The site on the oyster heavy metal-binding protein HIP poses a mixed chemical problem: a binder must cover aromatic and aliphatic side chains, satisfy exposed backbone groups, and accommodate charged loops nearby. The starting design is an 85-residue minibinder. All structures and binding effects described here are computed, not measured.

Target sequence: MSKDLPANVATPHHVLIFDAVRTNIGNAYHSSTGVFIAPETGVYVFIWSFMNGAGAYHSTQLMVNTAEWGIVHAHSSSASFMQSTGVVVVYVNKGNDVFVKTSDSSNGIVISNMYGKTMFAGWKLH

Starting design: SKFEENMRRILINLIRIIAAMQGKPEEIDLDELRNMSVDELIEYAGERFDAFFVLPDSAAGMITLEDLKAFAKAFGLEKYMDDDN

Predicted structure:
Amino acid sequence: MSKDLPANVATPHHVLIFDAVRTNIGNAYHSSTGVFIAPETGVYVFIWSFMNGAGAYHSTQLMVNTAEWGIVHAHSSSASFMQSTGVVVVYVNKGNDVFVKTSDSSNGIVISNMYGKTMFAGWKLH
Amino acid sequence: SKFEENMRRILINLIRIIAAMQGKPEEIDLDELRNMSVDELIEYAGERFDAFFVLPDSAAGMITLEDLKAFAKAFGLEKYMDDDN
């Protein structure tokens, strides 16, 4: 993410859009919707990283279509930010949607600045 | 900058791990990667290994080297980590 996601946007069930300046992805990741569309069937590794603002808590889920395949929960103290990274290894069919969303345990700011890290990456195993 | 160098270090190590996971560790020329910018590295990874990256524009926003080492160790790929530039 190129900007902080404010509390009134980082509510439950919100798709995280990784709209960063530096990307090598062509058509497979749709930055307008935040969705990776799998170009091939196979076993994939996905990594996502985010940071909570002070006093925030978020659960983020790696979704394949409507199914959750991984969850990372972070709860920052009132005085600190918290970086969290999720990694999943998951079987994905060609054309499946892969994205990260907040779950029902989410509140506060998601940070994307000089102190925070926000990334999404993936590749197919063989 | 120092931030750009940190991003490059993380990316070079991650690309080596990706190549190894795909059974292609021999396709990596580490000296070649060390001469690439961040943008060249992610383009290279996309072209060679079909890896996608969506990265921030700031010095932060990457998996840490510590977390990457833990990830590599979990997959038995720690030998492909290079802590030196």

Initially, the binder's strand, Phe52 to Val54, hydrogen-bonds to the target's backbone, while helices 1 and 4 cover target Trp123. Each mutant is compared with the working design, the best so far, and all edits are to the binder.

As long as p.Gly46Ala/p.Ala60Lys/p.Asp67Gly is included, the binder is predicted to fall far short of the working design. Gly46 (helix 3), Ala60 (loop) and Asp67 (helix 4) only graze target Asn24, Lys117 and Thr85, respectively. The mutant cannot be placed reliably, which such faint contacts do not explain.

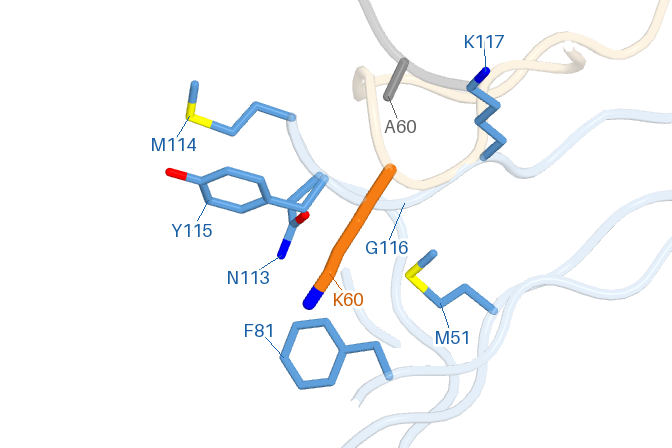
p.Ala60Lys overlaid on the earlier pose near target Tyr115 and Lys117, with the old side chain gray, the new one orange and target residues blue. Each close-up shows one of several predicted models, with close polar atoms joined by dashes; the discussion ignores those that don't recur across predictions.

With p.Ala45His/p.Phe52Leu/p.Phe75Asp, the modelled grip on the target is much worse, and the binding mode is uncertain. Ala45 in helix 3 has no lasting contact, but Phe52 nestles among target Phe36, Phe46 and Phe120, and Phe75 in helix 4 covers target Val89. Losing an aromatic ring and putting charge against valine are both plausible costs.

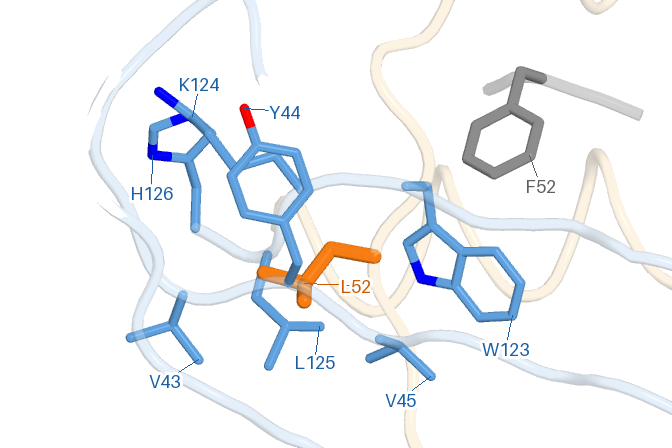
p.Phe52Leu overlaid on the earlier pose, with target Val45, Trp123 and Leu125.

Predicted engagement by the p.Glu4His/p.Met21Ala/p.Phe52Ala mutant wanes sharply, leaving no dependable pose. In helix 1, Glu4 forms a salt bridge with target Arg22, and Met21 lies against target Trp123 and Leu125. Histidine gives up the negative charge and both alanines remove nonpolar surface, so any of the edits could contribute.

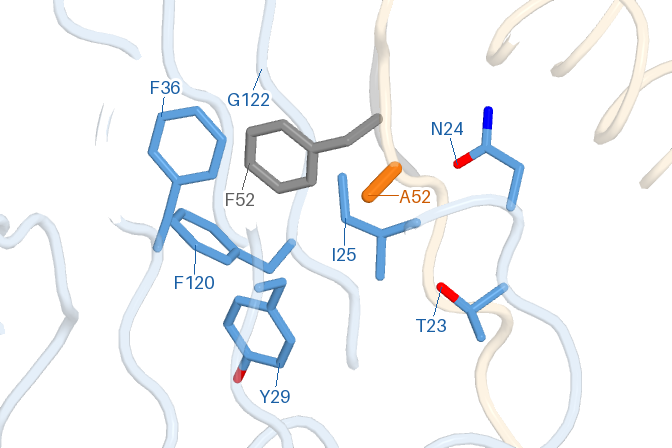
p.Phe52Ala overlaid on the earlier pose near target Ile25, Phe36 and Phe120.

Through p.Ile18Leu/p.Phe52Gly, computed affinity falls steeply, and the placement is doubtful. Leucine retains the greasy character of Ile18, a helix 1 contact with target Trp123. Glycine is the likelier cause, since it removes the ring and may loosen the backbone that pairs with target Gly122.

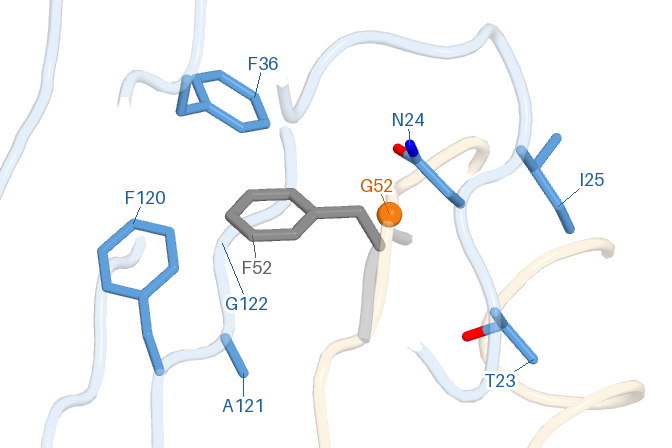
p.Phe52Gly beside target Phe36, Phe120 and Gly122.

In the p.Gln22Asp/p.Val38Leu/p.Phe53Trp mutant, predicted recognition is far poorer, with no clear docking arrangement. Gln22 in helix 1 hydrogen-bonds to the backbone of target Lys124, Val38 in helix 3 touches target Arg22, and Phe53 rests on target Ala121. Aspartate may be unable to replace the amide's bond, while the larger side chains may fit badly.

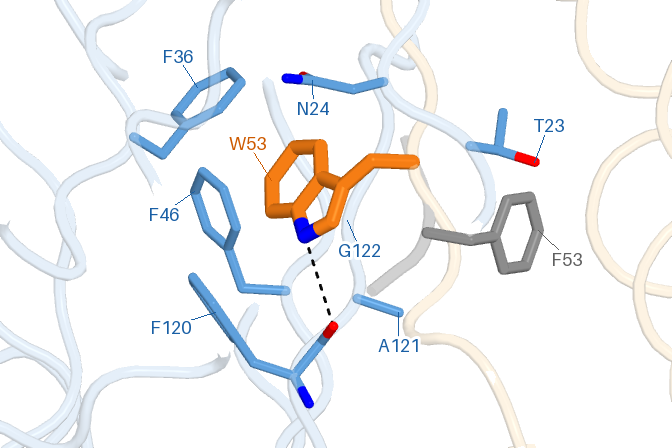
p.Phe53Trp near target Thr23, Asn24 and Ala121.

As long as p.Leu55Ile/p.Pro56Val is present, the binder is expected to underperform badly, and its position is unresolved. Leu55 makes backbone hydrogen bonds with target Val21 and Arg22, while Pro56 brushes target Ala20, Arg22 and Thr118. Branching near the backbone and losing proline's constraint could reshape this loop.

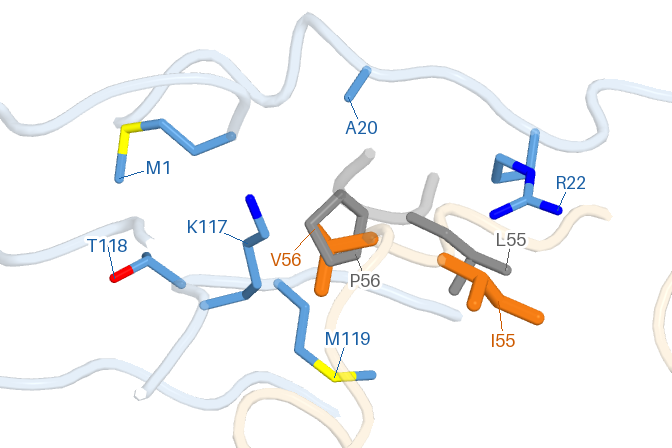
p.Leu55Ile/p.Pro56Val near target Ala20, Arg22 and Thr118.

With p.Ala60Lys/p.Phe71Met, the binder is predicted to grip better, and this becomes the working design. Lys60 forms a backbone hydrogen bond with target Lys117, which also gains a salt bridge to binder Asp57. In helix 4, Met71 keeps the contacts with target Val87 and Trp123 and adds Ile47, perhaps through its flexibility. Binder Phe53 loses its main-chain pairing with target Asn24. Neither edit is isolated, although Lys60 alone seems unlikely to explain the first mutant's decline.

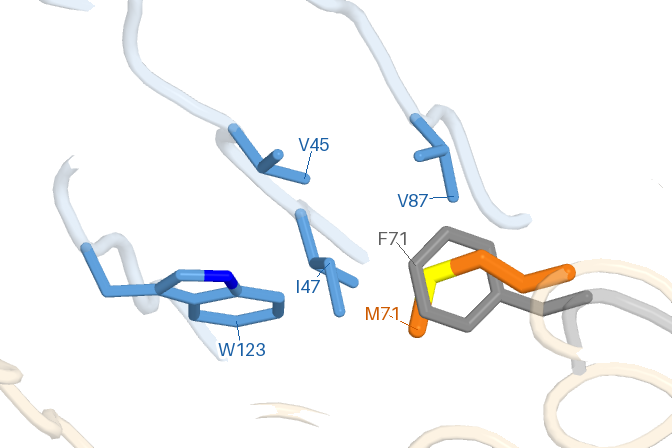
p.Phe71Met among target Ile47, Val87 and Trp123.

Modelled engagement by the p.Phe53Leu/p.Phe75Leu mutant drops greatly, and no trustworthy pose emerges. The original rings lie against target Ala121 and Val89, respectively. Leucine is also hydrophobic, suggesting that size or shape matters at one or both positions.

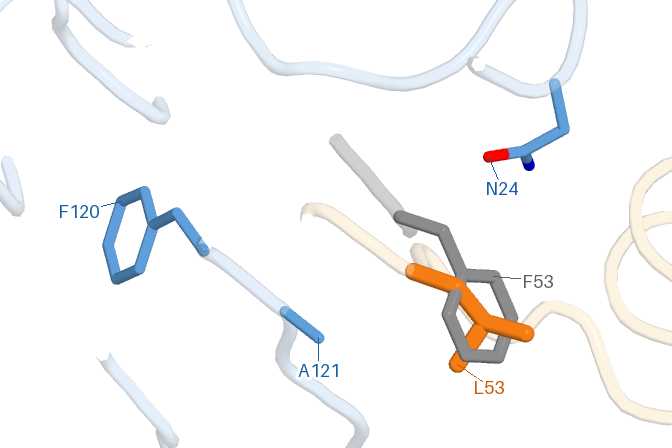
p.Phe53Leu overlaid on the earlier pose beside target Asn24, Phe120 and Ala121.

Through p.Met7Leu/p.Leu14His, both in helix 1, predicted affinity falls heavily and the docking becomes uncertain. Met7 only skims target Arg22, whereas Leu14 presses against target Trp123. A polar imidazole may be a poor cover for that indole.

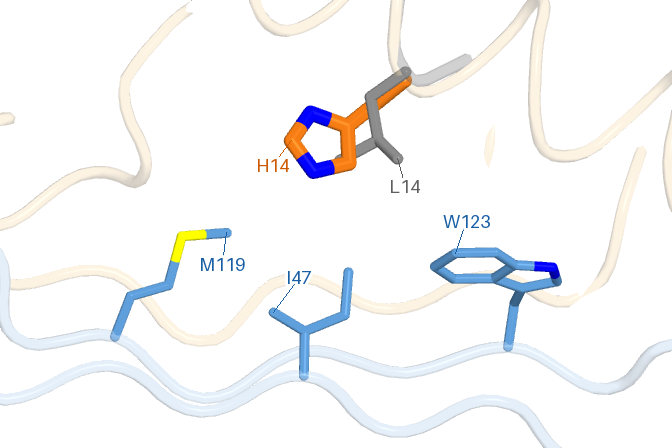
p.Leu14His near target Ile47, Met119 and Trp123.

In the p.Leu14Gly/p.Ile18Met/p.Phe52Pro mutant, computed recognition is much poorer, without a credible placement. Leu14 and Ile18 both cover target Trp123, and glycine would thin that cover. Proline lacks both the ring of Phe52 and the backbone NH available for pairing with target Gly122.

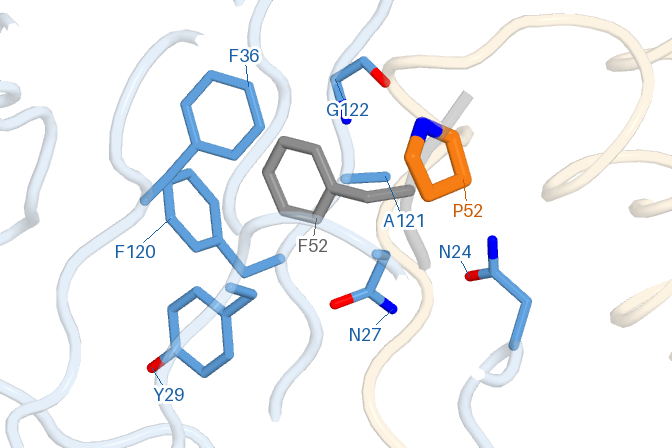
p.Phe52Pro overlaid on the earlier pose near target Tyr29, Phe36 and Gly122.

As long as p.Glu4Leu/p.Phe52Glu/p.Met62Leu is included, the binder is predicted to trail far behind, with an ill-defined pose. Leu4 cannot keep the salt bridge to target Arg22, and Glu52 would put charge among aromatic rings. Loop residue Met62 contacts target Gln83 and Met119, and the effect of replacing it cannot be separated.

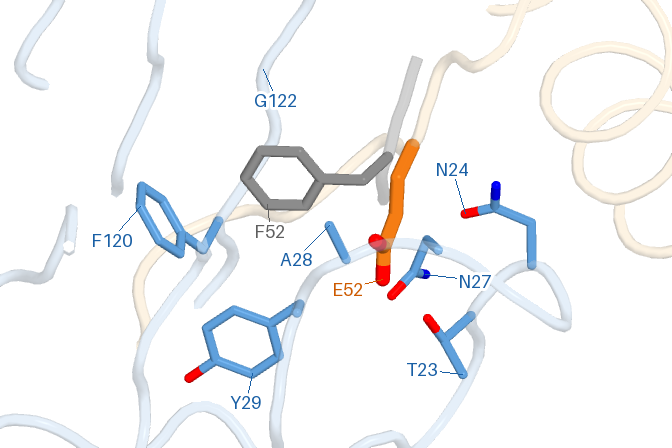
p.Phe52Glu overlaid on the earlier pose near target Tyr29, Phe120 and Gly122.

With p.Ile42Ala/p.Lys60Met, the modelled grip is far worse. In helix 3, Ile42 spans target Arg22, Thr23 and Asn24, but alanine reaches only Thr23. Met60 leans on target Tyr115 and gives up the backbone bond to Lys117. Binder Ala51 and Phe53 lose hydrogen bonds to target Asn24, and a new contact between binder Val54 and target Val21 apparently does not compensate.

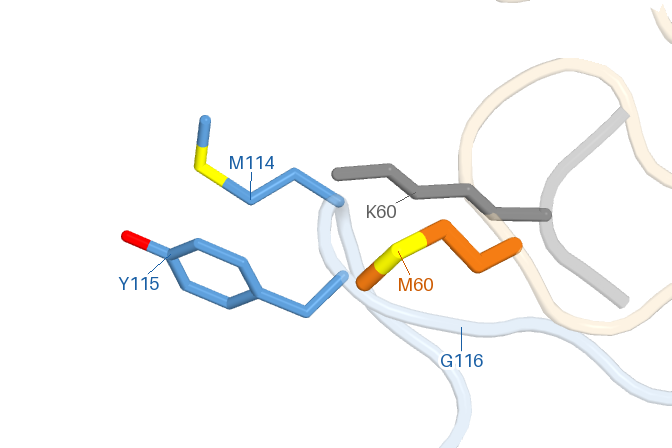
p.Lys60Met beside target Met114, Tyr115 and Gly116.

Predicted engagement by the p.Gln22Met/p.Phe53Gln mutant weakens greatly, and its orientation is unsettled. Methionine cannot reproduce the hydrogen bond from Gln22 to target Lys124, while glutamine offers target Ala121 a polar group in place of a ring. Either mismatch could be responsible.

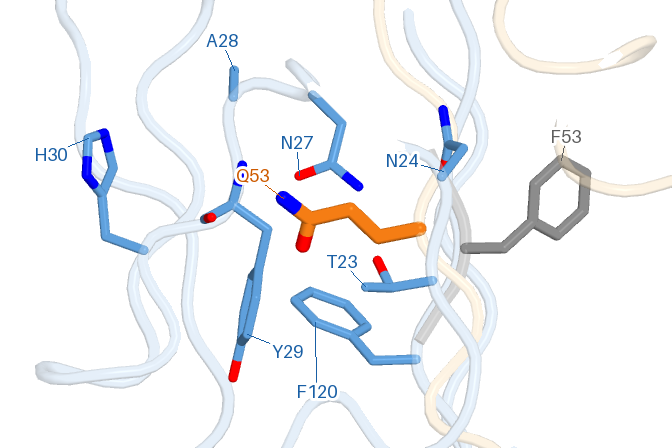
p.Phe53Gln overlaid on the earlier pose near target Thr23, Asn24 and Phe120.

Through p.Phe3Glu/p.Lys60Glu/p.Asp67Asn, computed affinity rises, and the mutant becomes the working design. Glu60 trades the backbone bond with target Lys117 for packing and a salt bridge there, and its backbone bonds to target Gln83. Nearby, binder Leu55 settles against target Arg22, and Pro56 against target Thr118 and Met119. Position 3 in helix 1 still has no persistent contact, and Asn67 only grazes target Thr85. Charge pairing is an attractive explanation, but it is not tested alone.

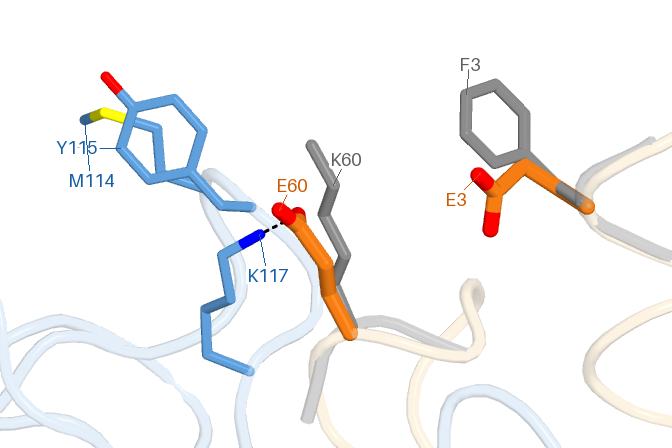
p.Lys60Glu and p.Phe3Glu, shown with target Met114, Tyr115 and Lys117.

In the p.Gln22Val/p.Glu60Trp mutant, predicted recognition is far poorer, and no reliable complex results. Valine cannot make the side-chain hydrogen bond to target Lys124, and tryptophan cannot form the salt bridge with target Lys117. Both losses probably matter.

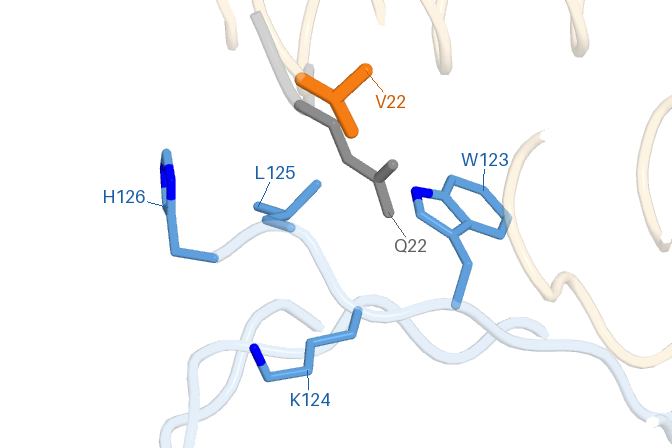
p.Gln22Val near target Trp123, Lys124 and Leu125.

As long as p.Gln22Leu/p.Ala51Met/p.Glu60Tyr is present, the binder is expected to do much worse, again without a secure pose. The same polar links to target Lys124 and Lys117 are forfeited. Methionine also adds bulk at loop residue Ala51, whose backbone bonds to target Asn24.

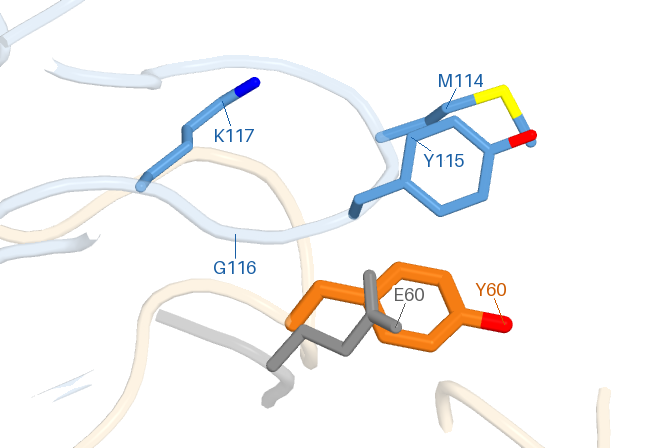
p.Glu60Tyr near target Tyr115, Gly116 and Lys117.

The best design overall carries p.Phe3Glu/p.Ala60Glu/p.Asp67Asn/p.Phe71Met. It is predicted to bind far better than the start, and its interface is modelled with confidence.

Final design: SKEEENMRRILINLIRIIAAMQGKPEEIDLDELRNMSVDELIEYAGERFDAFFVLPDSAEGMITLENLKAMAKAFGLEKYMDDDN

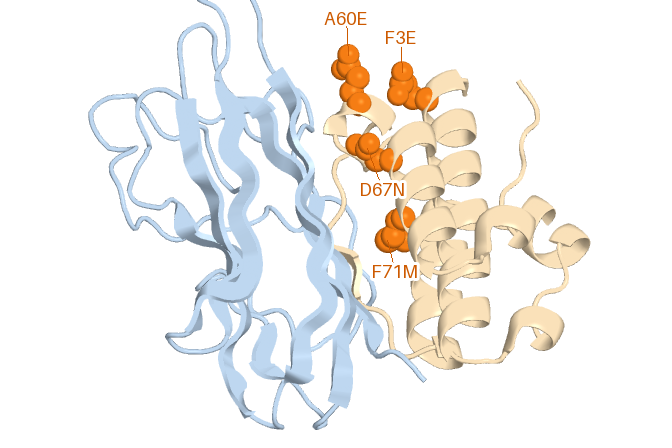
The whole final complex, with the target pale blue, the binder pale orange and side chains that differ from the start as orange spheres.

The predictions favor a binder strand that pairs with target Phe120 and Gly122, with Phe52 in the aromatic cluster, Phe53 against target Ala121 and Val54 beside target Phe18 and Tyr29. They favor nonpolar cover of target Trp123 by binder Leu14, Ile18, Met21 and Met71, with Phe75 on target Val89 and Ile42 along the target's Arg22 to Asn24 loop. Around this core, they favor acids at binder positions 4 and 60, facing target Arg22 and Lys117, and glutamine at position 22 for the backbone of target Lys124.

They disfavor replacing Phe52 or Phe53, shrinking or polarizing the hydrophobic contacts, altering Leu55 and Pro56 together, and putting hydrophobic side chains at positions 22 and 60. Because every mutant combines edits, these preferences remain inferences about the individual positions.